The target is a DUF930 domain-containing protein from Komagataeibacter.

Target sequence: MNAMRCLCAGLGLLAMLRPACGAPVVAGPSPAERRIIDRQISRIADPATRRAVQGQDMAWQMTTFLCENAARAVLVRMGSQPHRFFLQDAGPGSQVVASAALVSGRGQFLRAGNGIEWVGFTWACHLDPATGHVVRLDVTPTGPVQAGP

Starting minibinder sequence: MAEVRKILKKFKRSELLTLWAKALLEKGKIEKIKFKSEEEKQAYYEEYFELKDILEELIEEKED

Structure prediction before any mutation:
């Protein structure tokens, strides 16, 4: 039970280092997802605007550049006017990166038809980390809300 | 409608992408604005959406 059993140093240190000896949870985009995001950002001509976009949190960047395009068709099927939705609100935890394969959050869409009616929802953007493409985007309505996020 | 579109049609695709990015960044600030009424809020958000629609349409139409 000597040096050979203590591959990561002493027993107390090994217990403290077991999370470090295991793979840490990935808290951001995969390499493929990062490439898609960076490519979109690189097309922005103004350097100050590009830096401001790069300064947004990772949940915002992944939602904006990987997920938002897939949400339109789903929300229209649920009664949204085309392109009249937000995948965020003003509250904390509005957009969350669970892993490179999953971004989730809250949003609102403007219902098609007469009048002004915003419908709140939660969403889950399922990504393929190997390609950076959306596999599925799930939406669950949560009821009427005040206008916009 | 036609005036904003006519102006933006003269822009290069890269310039339209810059404006599009600025609109996306501005959305986060808009959420913090205190509006006097629900009607004022809706009018403001509709202007945001109309601009975003025009930009996205023109970006799609142009090639790099």
């Amino acid at each position: 039970m000597n040096a050979m059993r203590c591959l990561c140093a002493g027993l107390g240190l090994l217990a403290m280092l077991r999370p470090a000896c295991g793979a840490p949870v990935v808290a951001g985009p995969s390499p493929a997802e990062r490439r898609i995001i960076d490519r979109q950002i690189s097309r922005i001509a103004d350097p100050a605007t590009r830096r401001a976009v790069q300064g947004q949190d990772m949940a915002w960047q992944m939602t904006t550049f990987l997920c938002e395009n897939a949400a339109r068709a789903v929300l229209v099927r649920m009664g949204s006017q085309p392109h009249r939705f937000f995948l965020q609100d003003a509250g904390p935890g509005s957009q969350v990166v669970a892993s490179a394969a999953l971004v989730s959050g809250r949003g609102q869409f403007l219902r098609a038809g007469n009048g002004i009616e915003w419908v709140g929802f939660t969403w889950a953007c399922h990504l393929d980390p190997a390609t950076g493409h959306v596999v599925r985007l799930d939406v669950t309505p949560t009821g009427p809300v005040q206008a916009g996020p | 409608m036609a005036e904003v579109r006519k102006i933006l049609k003269k822009f290069k695709r890269s310039e339209l992408l810059t404006l599009w990015a600025k609109a996306l960044l501005e959305k986060g600030k808009i959420e913090k604005i205190k509006f006097k009424s629900e009607e004022e809020k809706q009018a403001y958000y509709e202007e945001y959406f109309e601009l975003k629609d025009i930009l996205e349409e023109l970006i799609e139409e142009k090639e790099d």

Every structure and every effect on binding described here is a computational prediction, not a measurement.

The first step makes the mutation K27->N in the binder's second helix, and predicted binding is weaker than for the starting design. The lysine lies against the target's F86, and asparagine may be too short to cover that ring. The mutant cannot be placed reliably on the target, so this is only an inference. The starting design remains the parent, the best design so far and the one the next step builds on.

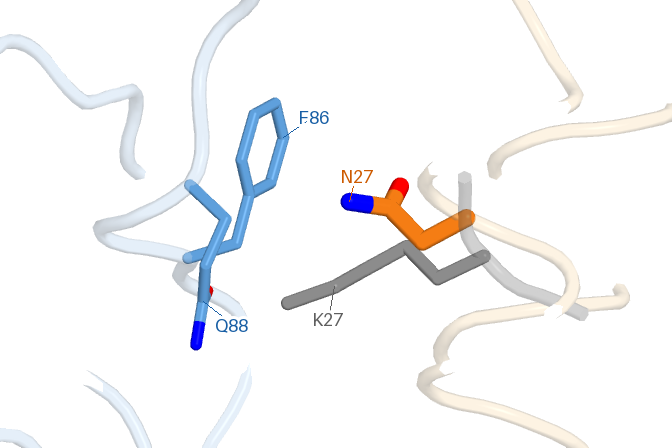
K27->N near the target's F86 and Q88, with the old side chain in gray, the new one in orange and target residues in blue. Each close-up shows one of several predicted models, with close polar atoms joined by dashes; the discussion ignores those that don't recur across predictions.

Step two combines S14->W in the second helix with Q42->V in the third, and the pair ranks far worse. In the parent, S14 just grazes the target's R43 and A45, while Q42 rests on the target's I116 and hydrogen-bonds to its W118. Tryptophan could crowd the first site, and a valine side chain cannot make the hydrogen bond at the second. With no trustworthy model of the complex, the two effects cannot be separated. Both mutations are dropped.

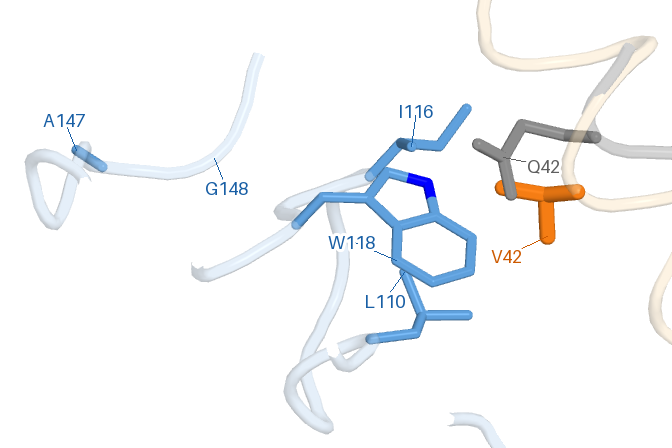
Q42->V among the target's L110, I116, W118, A147 and G148.

Next comes D64->E at the binder's C-terminus, which leaves predicted affinity about the same. Neither acid makes a lasting contact with the target, so an extra methylene has little to act on. Elsewhere, binder Y45 loses its packing against target P149 at no evident cost. The parent keeps D64.

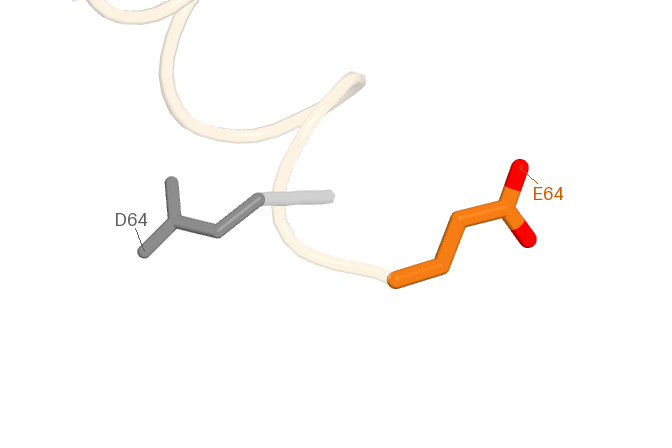
D64->E, with the old binder laid onto the new pose and no target residue close enough to draw.

Step four tries S14->L alone, and predicted binding is much weaker. The serine sits at the edge of the target's R43 and A45, and with leucine there the binder has no dependable placement. A light contact can look like a gap waiting to be filled, but this result suggests there is little room for a large side chain. The mutation is discarded.

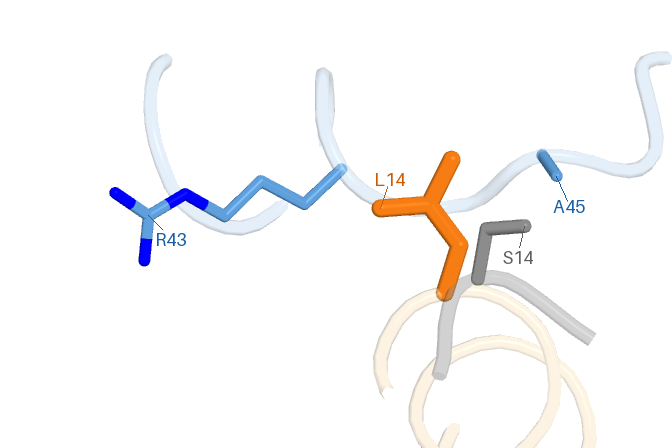
S14->L beside the target's R43 and A45.

With F49->Y in the third helix, the design ranks worse. The phenylalanine nestles among the target's R84, F85, F86 and W118, a largely aromatic patch on its strands. Tyrosine adds only a hydroxyl, but that group needs space and, if buried, a hydrogen-bond partner. It may find neither here, though the mutant's position is too uncertain to tell. F49 stays.

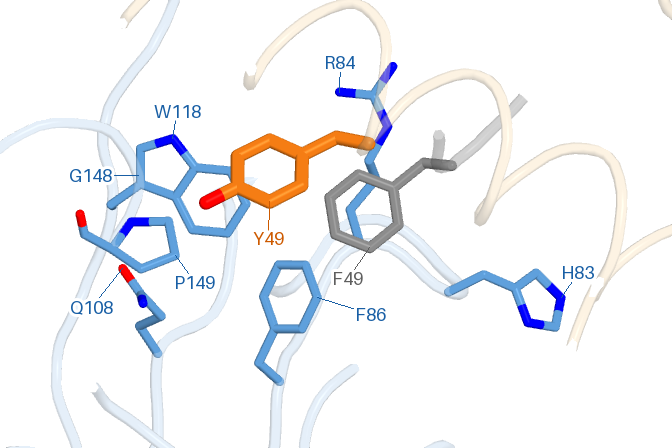
F49->Y with target residues including R84, F86 and W118.

Step six introduces K22->Q in the second helix, and the modelled interface improves. Where the lysine only brushes the target's T49, glutamine packs against it and makes a hydrogen bond. The shorter, neutral amide seems a better match for a threonine than a long, charged side chain that favors water. The Q22 design becomes the parent.

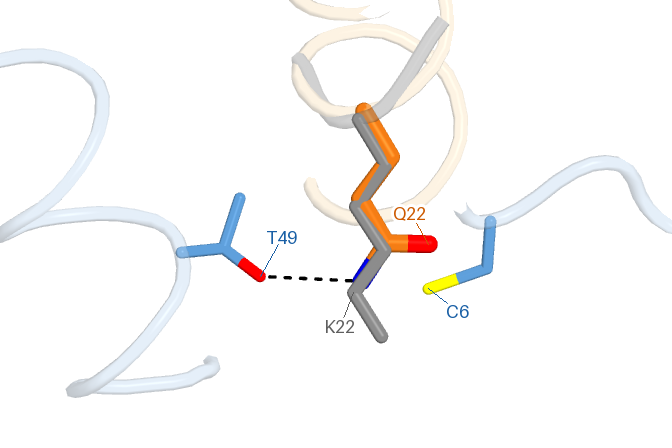
K22->Q with the target's T49 and C6.

The next mutation is E56->V in the third helix. Predicted affinity decreases. Valine packs against the target's H83, which the glutamate hardly reaches, and binder W20 gains a contact with target T64, so the contacts do not explain the loss. Valine's poor fit to helices or the removal of a negative charge near the target's R72 might contribute. The parent retains E56.

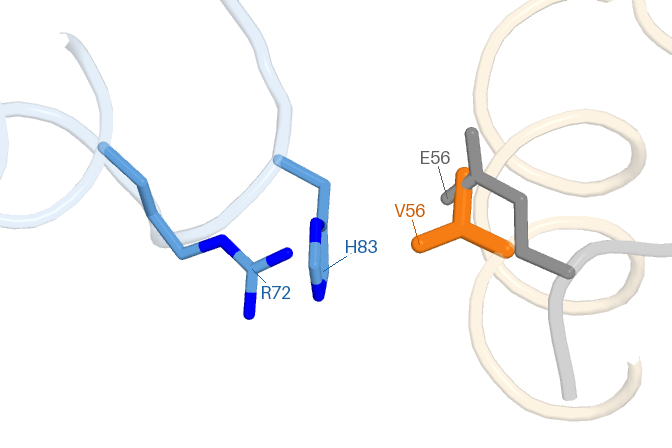
E56->V near the target's R72 and H83.

Step eight pairs S14->G with Y45->W, and predicted binding is much stronger. In place of the serine's glancing contact, G14 forms a backbone-to-backbone hydrogen bond with A45 in a target loop, perhaps because losing the side chain lets the two main chains approach. In the third helix, the larger ring of W45 lies against the target's P149, whereas the tyrosine lies against A147 and G148.

The surrounding contacts shift too. The target's I44 is now met by binder L17 instead of A21, and binder L25 and E31 lose their packing with target V53 and A90, respectively. This step cannot divide the credit between the two mutations, and both pass into the new parent.

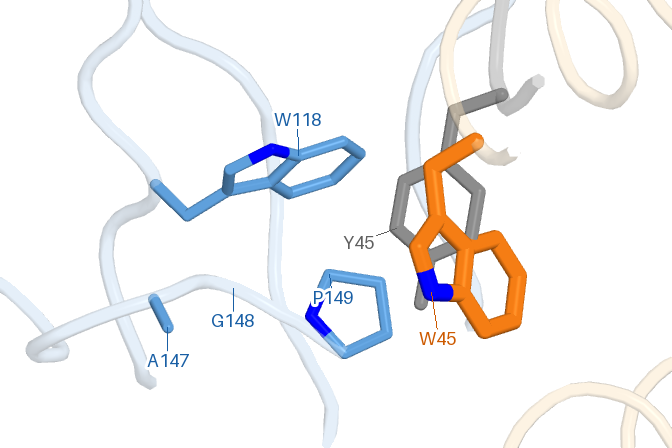
Y45->W alongside the target's W118, A147, G148 and P149.

K34->N, in the loop between the binder's second and third helices, ranks about level with the parent. Neither lysine nor asparagine holds a steady contact with the target, and both are polar residues that suit an exposed loop. The mutation is not taken up.

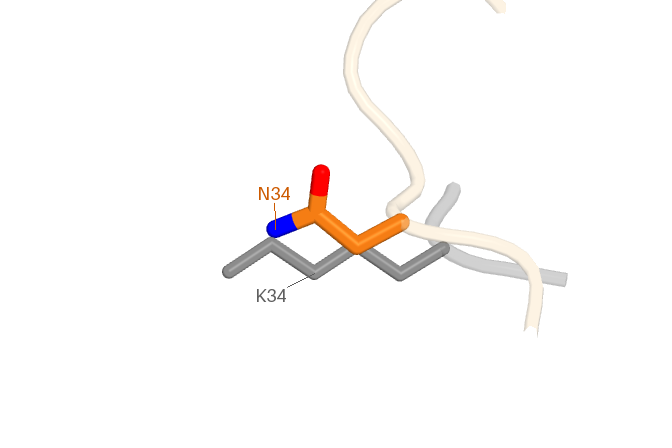
K34->N, with no target residue near enough to be shown.

Step ten makes the mutation G14->A, and the modelled interface deteriorates sharply. Alanine keeps the backbone hydrogen bond to the target's A45 and even packs against that residue. Binder T18 also gains a contact with target I44, while binder L25 loses one with target W60. These changes hardly account for so large a drop, but even a methyl group may disturb how the helix sits against the loop. Glycine evidently matters in this parent, and it stays.

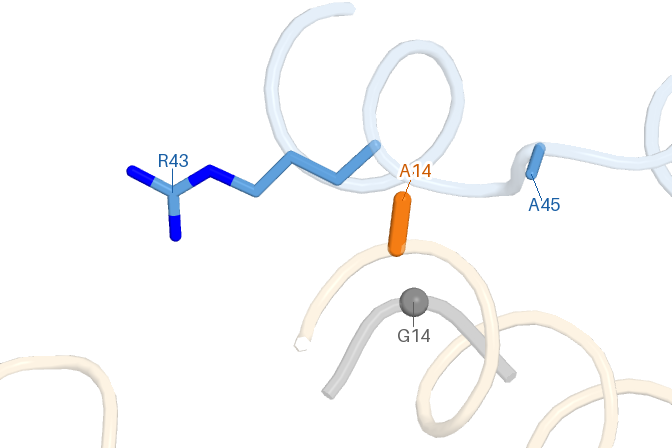
G14->A next to the target's R43 and A45.

At the same position, G14->D ranks far worse than the parent. Aspartate forms a salt bridge with the target's R43, but the backbone hydrogen bond to A45 disappears, as does the packing of binder L17 on target I44 and binder T18 on target T49. An attractive charge pair apparently cannot make up for a poorer fit. Together with the other substitutions here, this suggests that the site favors having no side chain at all, and G14 is kept.

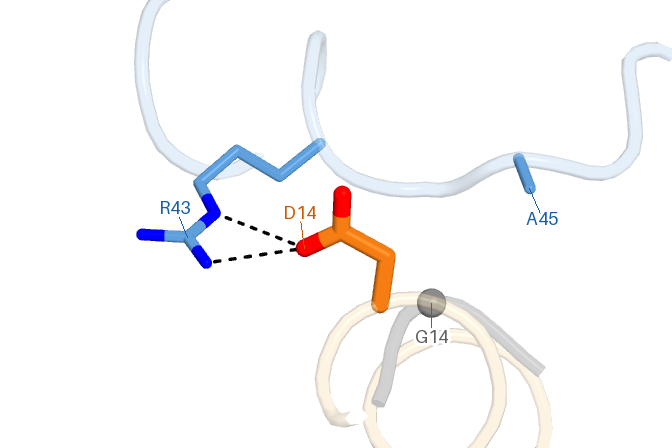
G14->D with R43 and A45 of the target.

Step twelve combines E15->M in the second helix with K52->F in the third, and predicted affinity decreases steeply. Methionine, like the glutamate, only skims the target's A45. The lysine lightly touches the target's E68, H83 and F85, while phenylalanine finds no stable partner, so neither new hydrophobic group is put to use.

Elsewhere, binder A21, L24 and L25 gain packing, but the hydrogen bond from G14 to target A45 is lost, along with the contacts of L17 with target I44 and W45 with target P149. The binder seems to settle differently, and either mutation could be responsible. Neither is carried forward.

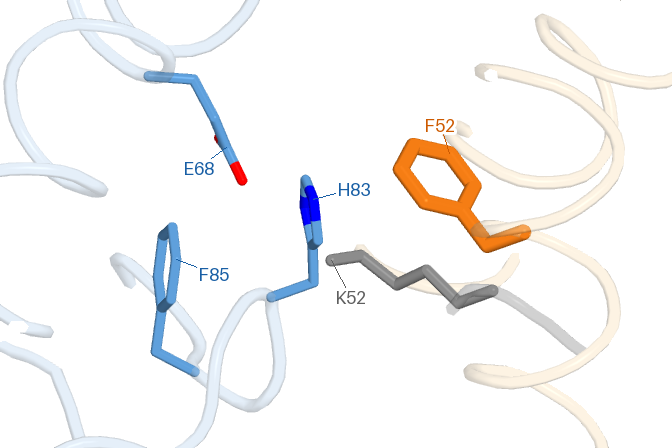
K52->F near the target's E68, H83 and F85.

With E31->Q, toward the end of the second helix, predicted binding is stronger. The glutamate sits close to the target's D89, putting two negative charges together. Glutamine has nearly the same shape, but it is neutral and can donate hydrogen bonds. It bonds to both the side chain and backbone of D89 and packs against the target's F86 and Q88.

Binder K27 also gains a salt bridge to D89 and a hydrogen bond to the backbone of target L87, and binder L25 regains target V53. Some packing is lost, between binder K27 and F49 and target F86, and between binder W45 and target P149. Turning a repulsion into a polar network plausibly outweighs those losses. This design is the new parent.

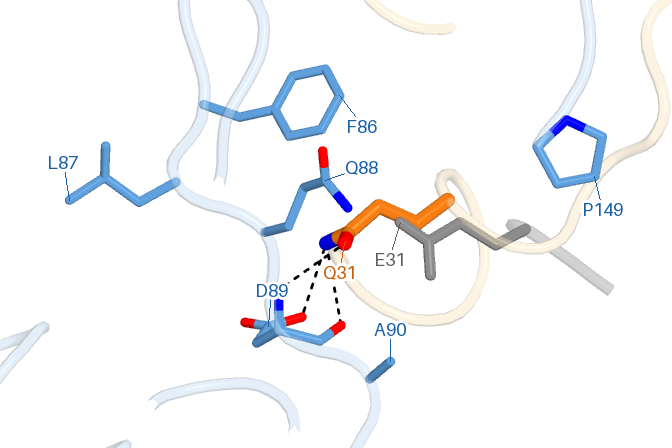
E31->Q among the target's F86, L87, Q88, D89, A90 and P149.

Step fourteen makes F11->K in a binder loop and Q42->T in the third helix, and the result ranks worse. Position 11 has no persistent target contact with either side chain. Threonine keeps the glutamine's packing on the target's I116 and adds a hydrogen bond to its W118. Farther away, binder K27 loses its links to target L87 and D89, and binder Q31 slips off target Q88. This step alone cannot assign the cause, and the parent is unchanged.

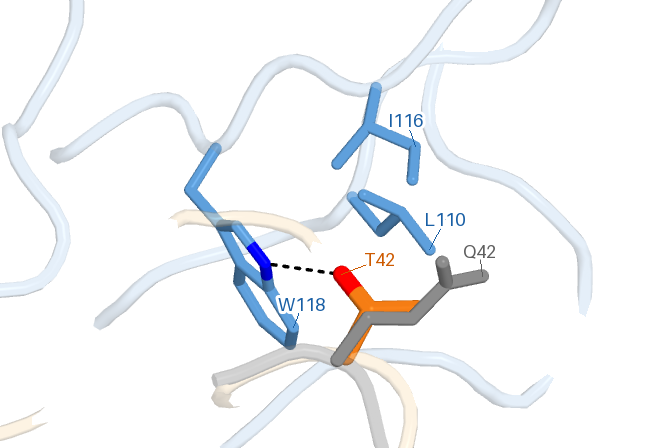
Q42->T beside the target's L110, I116 and W118.

K34->N is then tried on the current parent, and predicted affinity is essentially unchanged. This time the asparagine rests against the target's P149, where the lysine has no regular contact. A small touch from a loop appears to add little, and K34 remains.

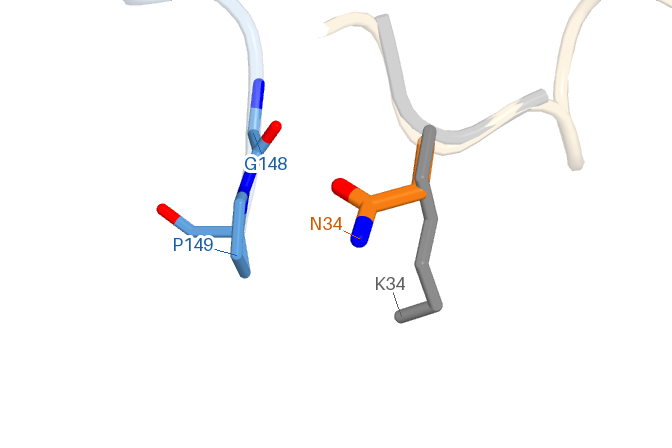
K34->N near the target's G148 and P149.

Step sixteen takes Q42->T by itself, and it ranks about the same as the parent. Threonine again preserves the packing on target I116 and adds the hydrogen bond to target W118, to no clear benefit, so Q42 is retained. Since this mutation is tolerated alone, the loss in step fourteen points to F11->K, by itself or in combination. F11 may support the binder's own fold and so affect the interface from a distance.

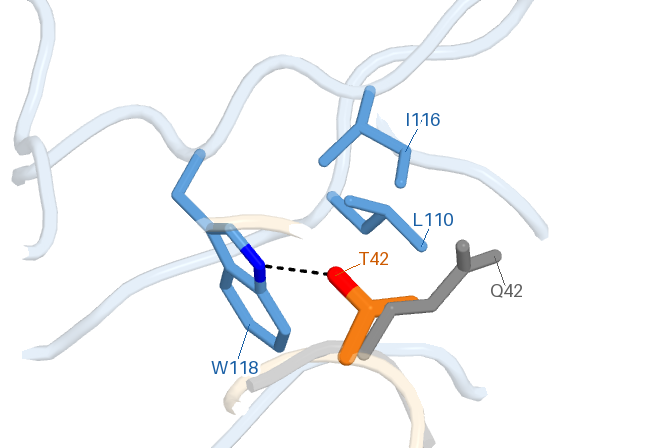
Q42->T with L110, I116 and W118 of the target.

E38->L, early in the third helix, leaves predicted binding about where it was. The glutamate lies along the target's I116, Q146 and A147 and hydrogen-bonds to the backbone of A147. Leucine keeps only the packing on A147, and the salt bridge from binder E56 to target R72 also goes. These contacts may contribute less than their appearance suggests. The mutation is not adopted.

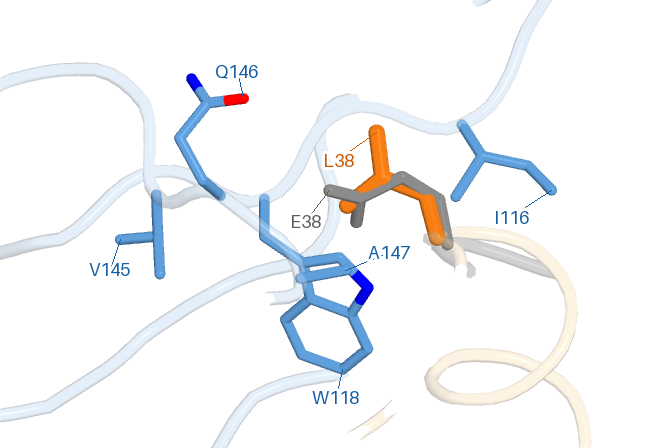
E38->L among the target's I116, W118, V145, Q146 and A147.

The best design overall is the one from step thirteen. It carries S14->G, K22->Q, E31->Q and Y45->W, ranks far better than the start, and has a confidently predicted interface.

Final sequence: MAEVRKILKKFKRGELLTLWAQALLEKGKIQKIKFKSEEEKQAYWEEYFELKDILEELIEEKED

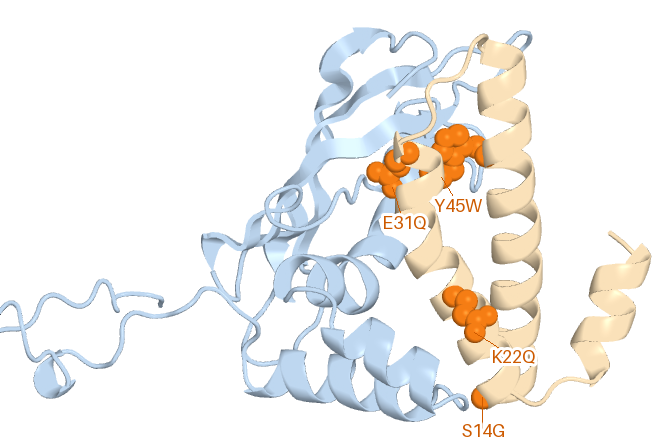
The whole final complex, with the target in pale blue, the binder in pale orange and the side chains that differ from the start as orange spheres.

Against this target, the predictions favor a binder that engages through two helices. On the second helix, they favor glycine at 14, where the backbone meets the target's A45, and neutral amides at 22 and 31 to hydrogen-bond with the target's T49 and D89. A long, positive K27 also reaches D89. Binder T18 bonds to the target's loop backbone, and L17, W20 and L25 provide hydrophobic packing, though none of these four is mutated here.

On the third helix, the favored design sets aromatic W45 and F49 against the target's patch of F85, F86 and W118, with phenylalanine preferred to tyrosine at 49 and the tryptophan's own contribution unresolved. Acidic E46 and D53 pair with the target's R84, and glutamate is preferred to valine at 56. Binder positions 34, 38, 42 and 64 tolerate the single mutations tried. The predictions argue against adding a side chain at 14, shortening K27, placing a negative charge beside the target's D89 or making 15 and 52 hydrophobic together, and probably against putting a charge in place of F11.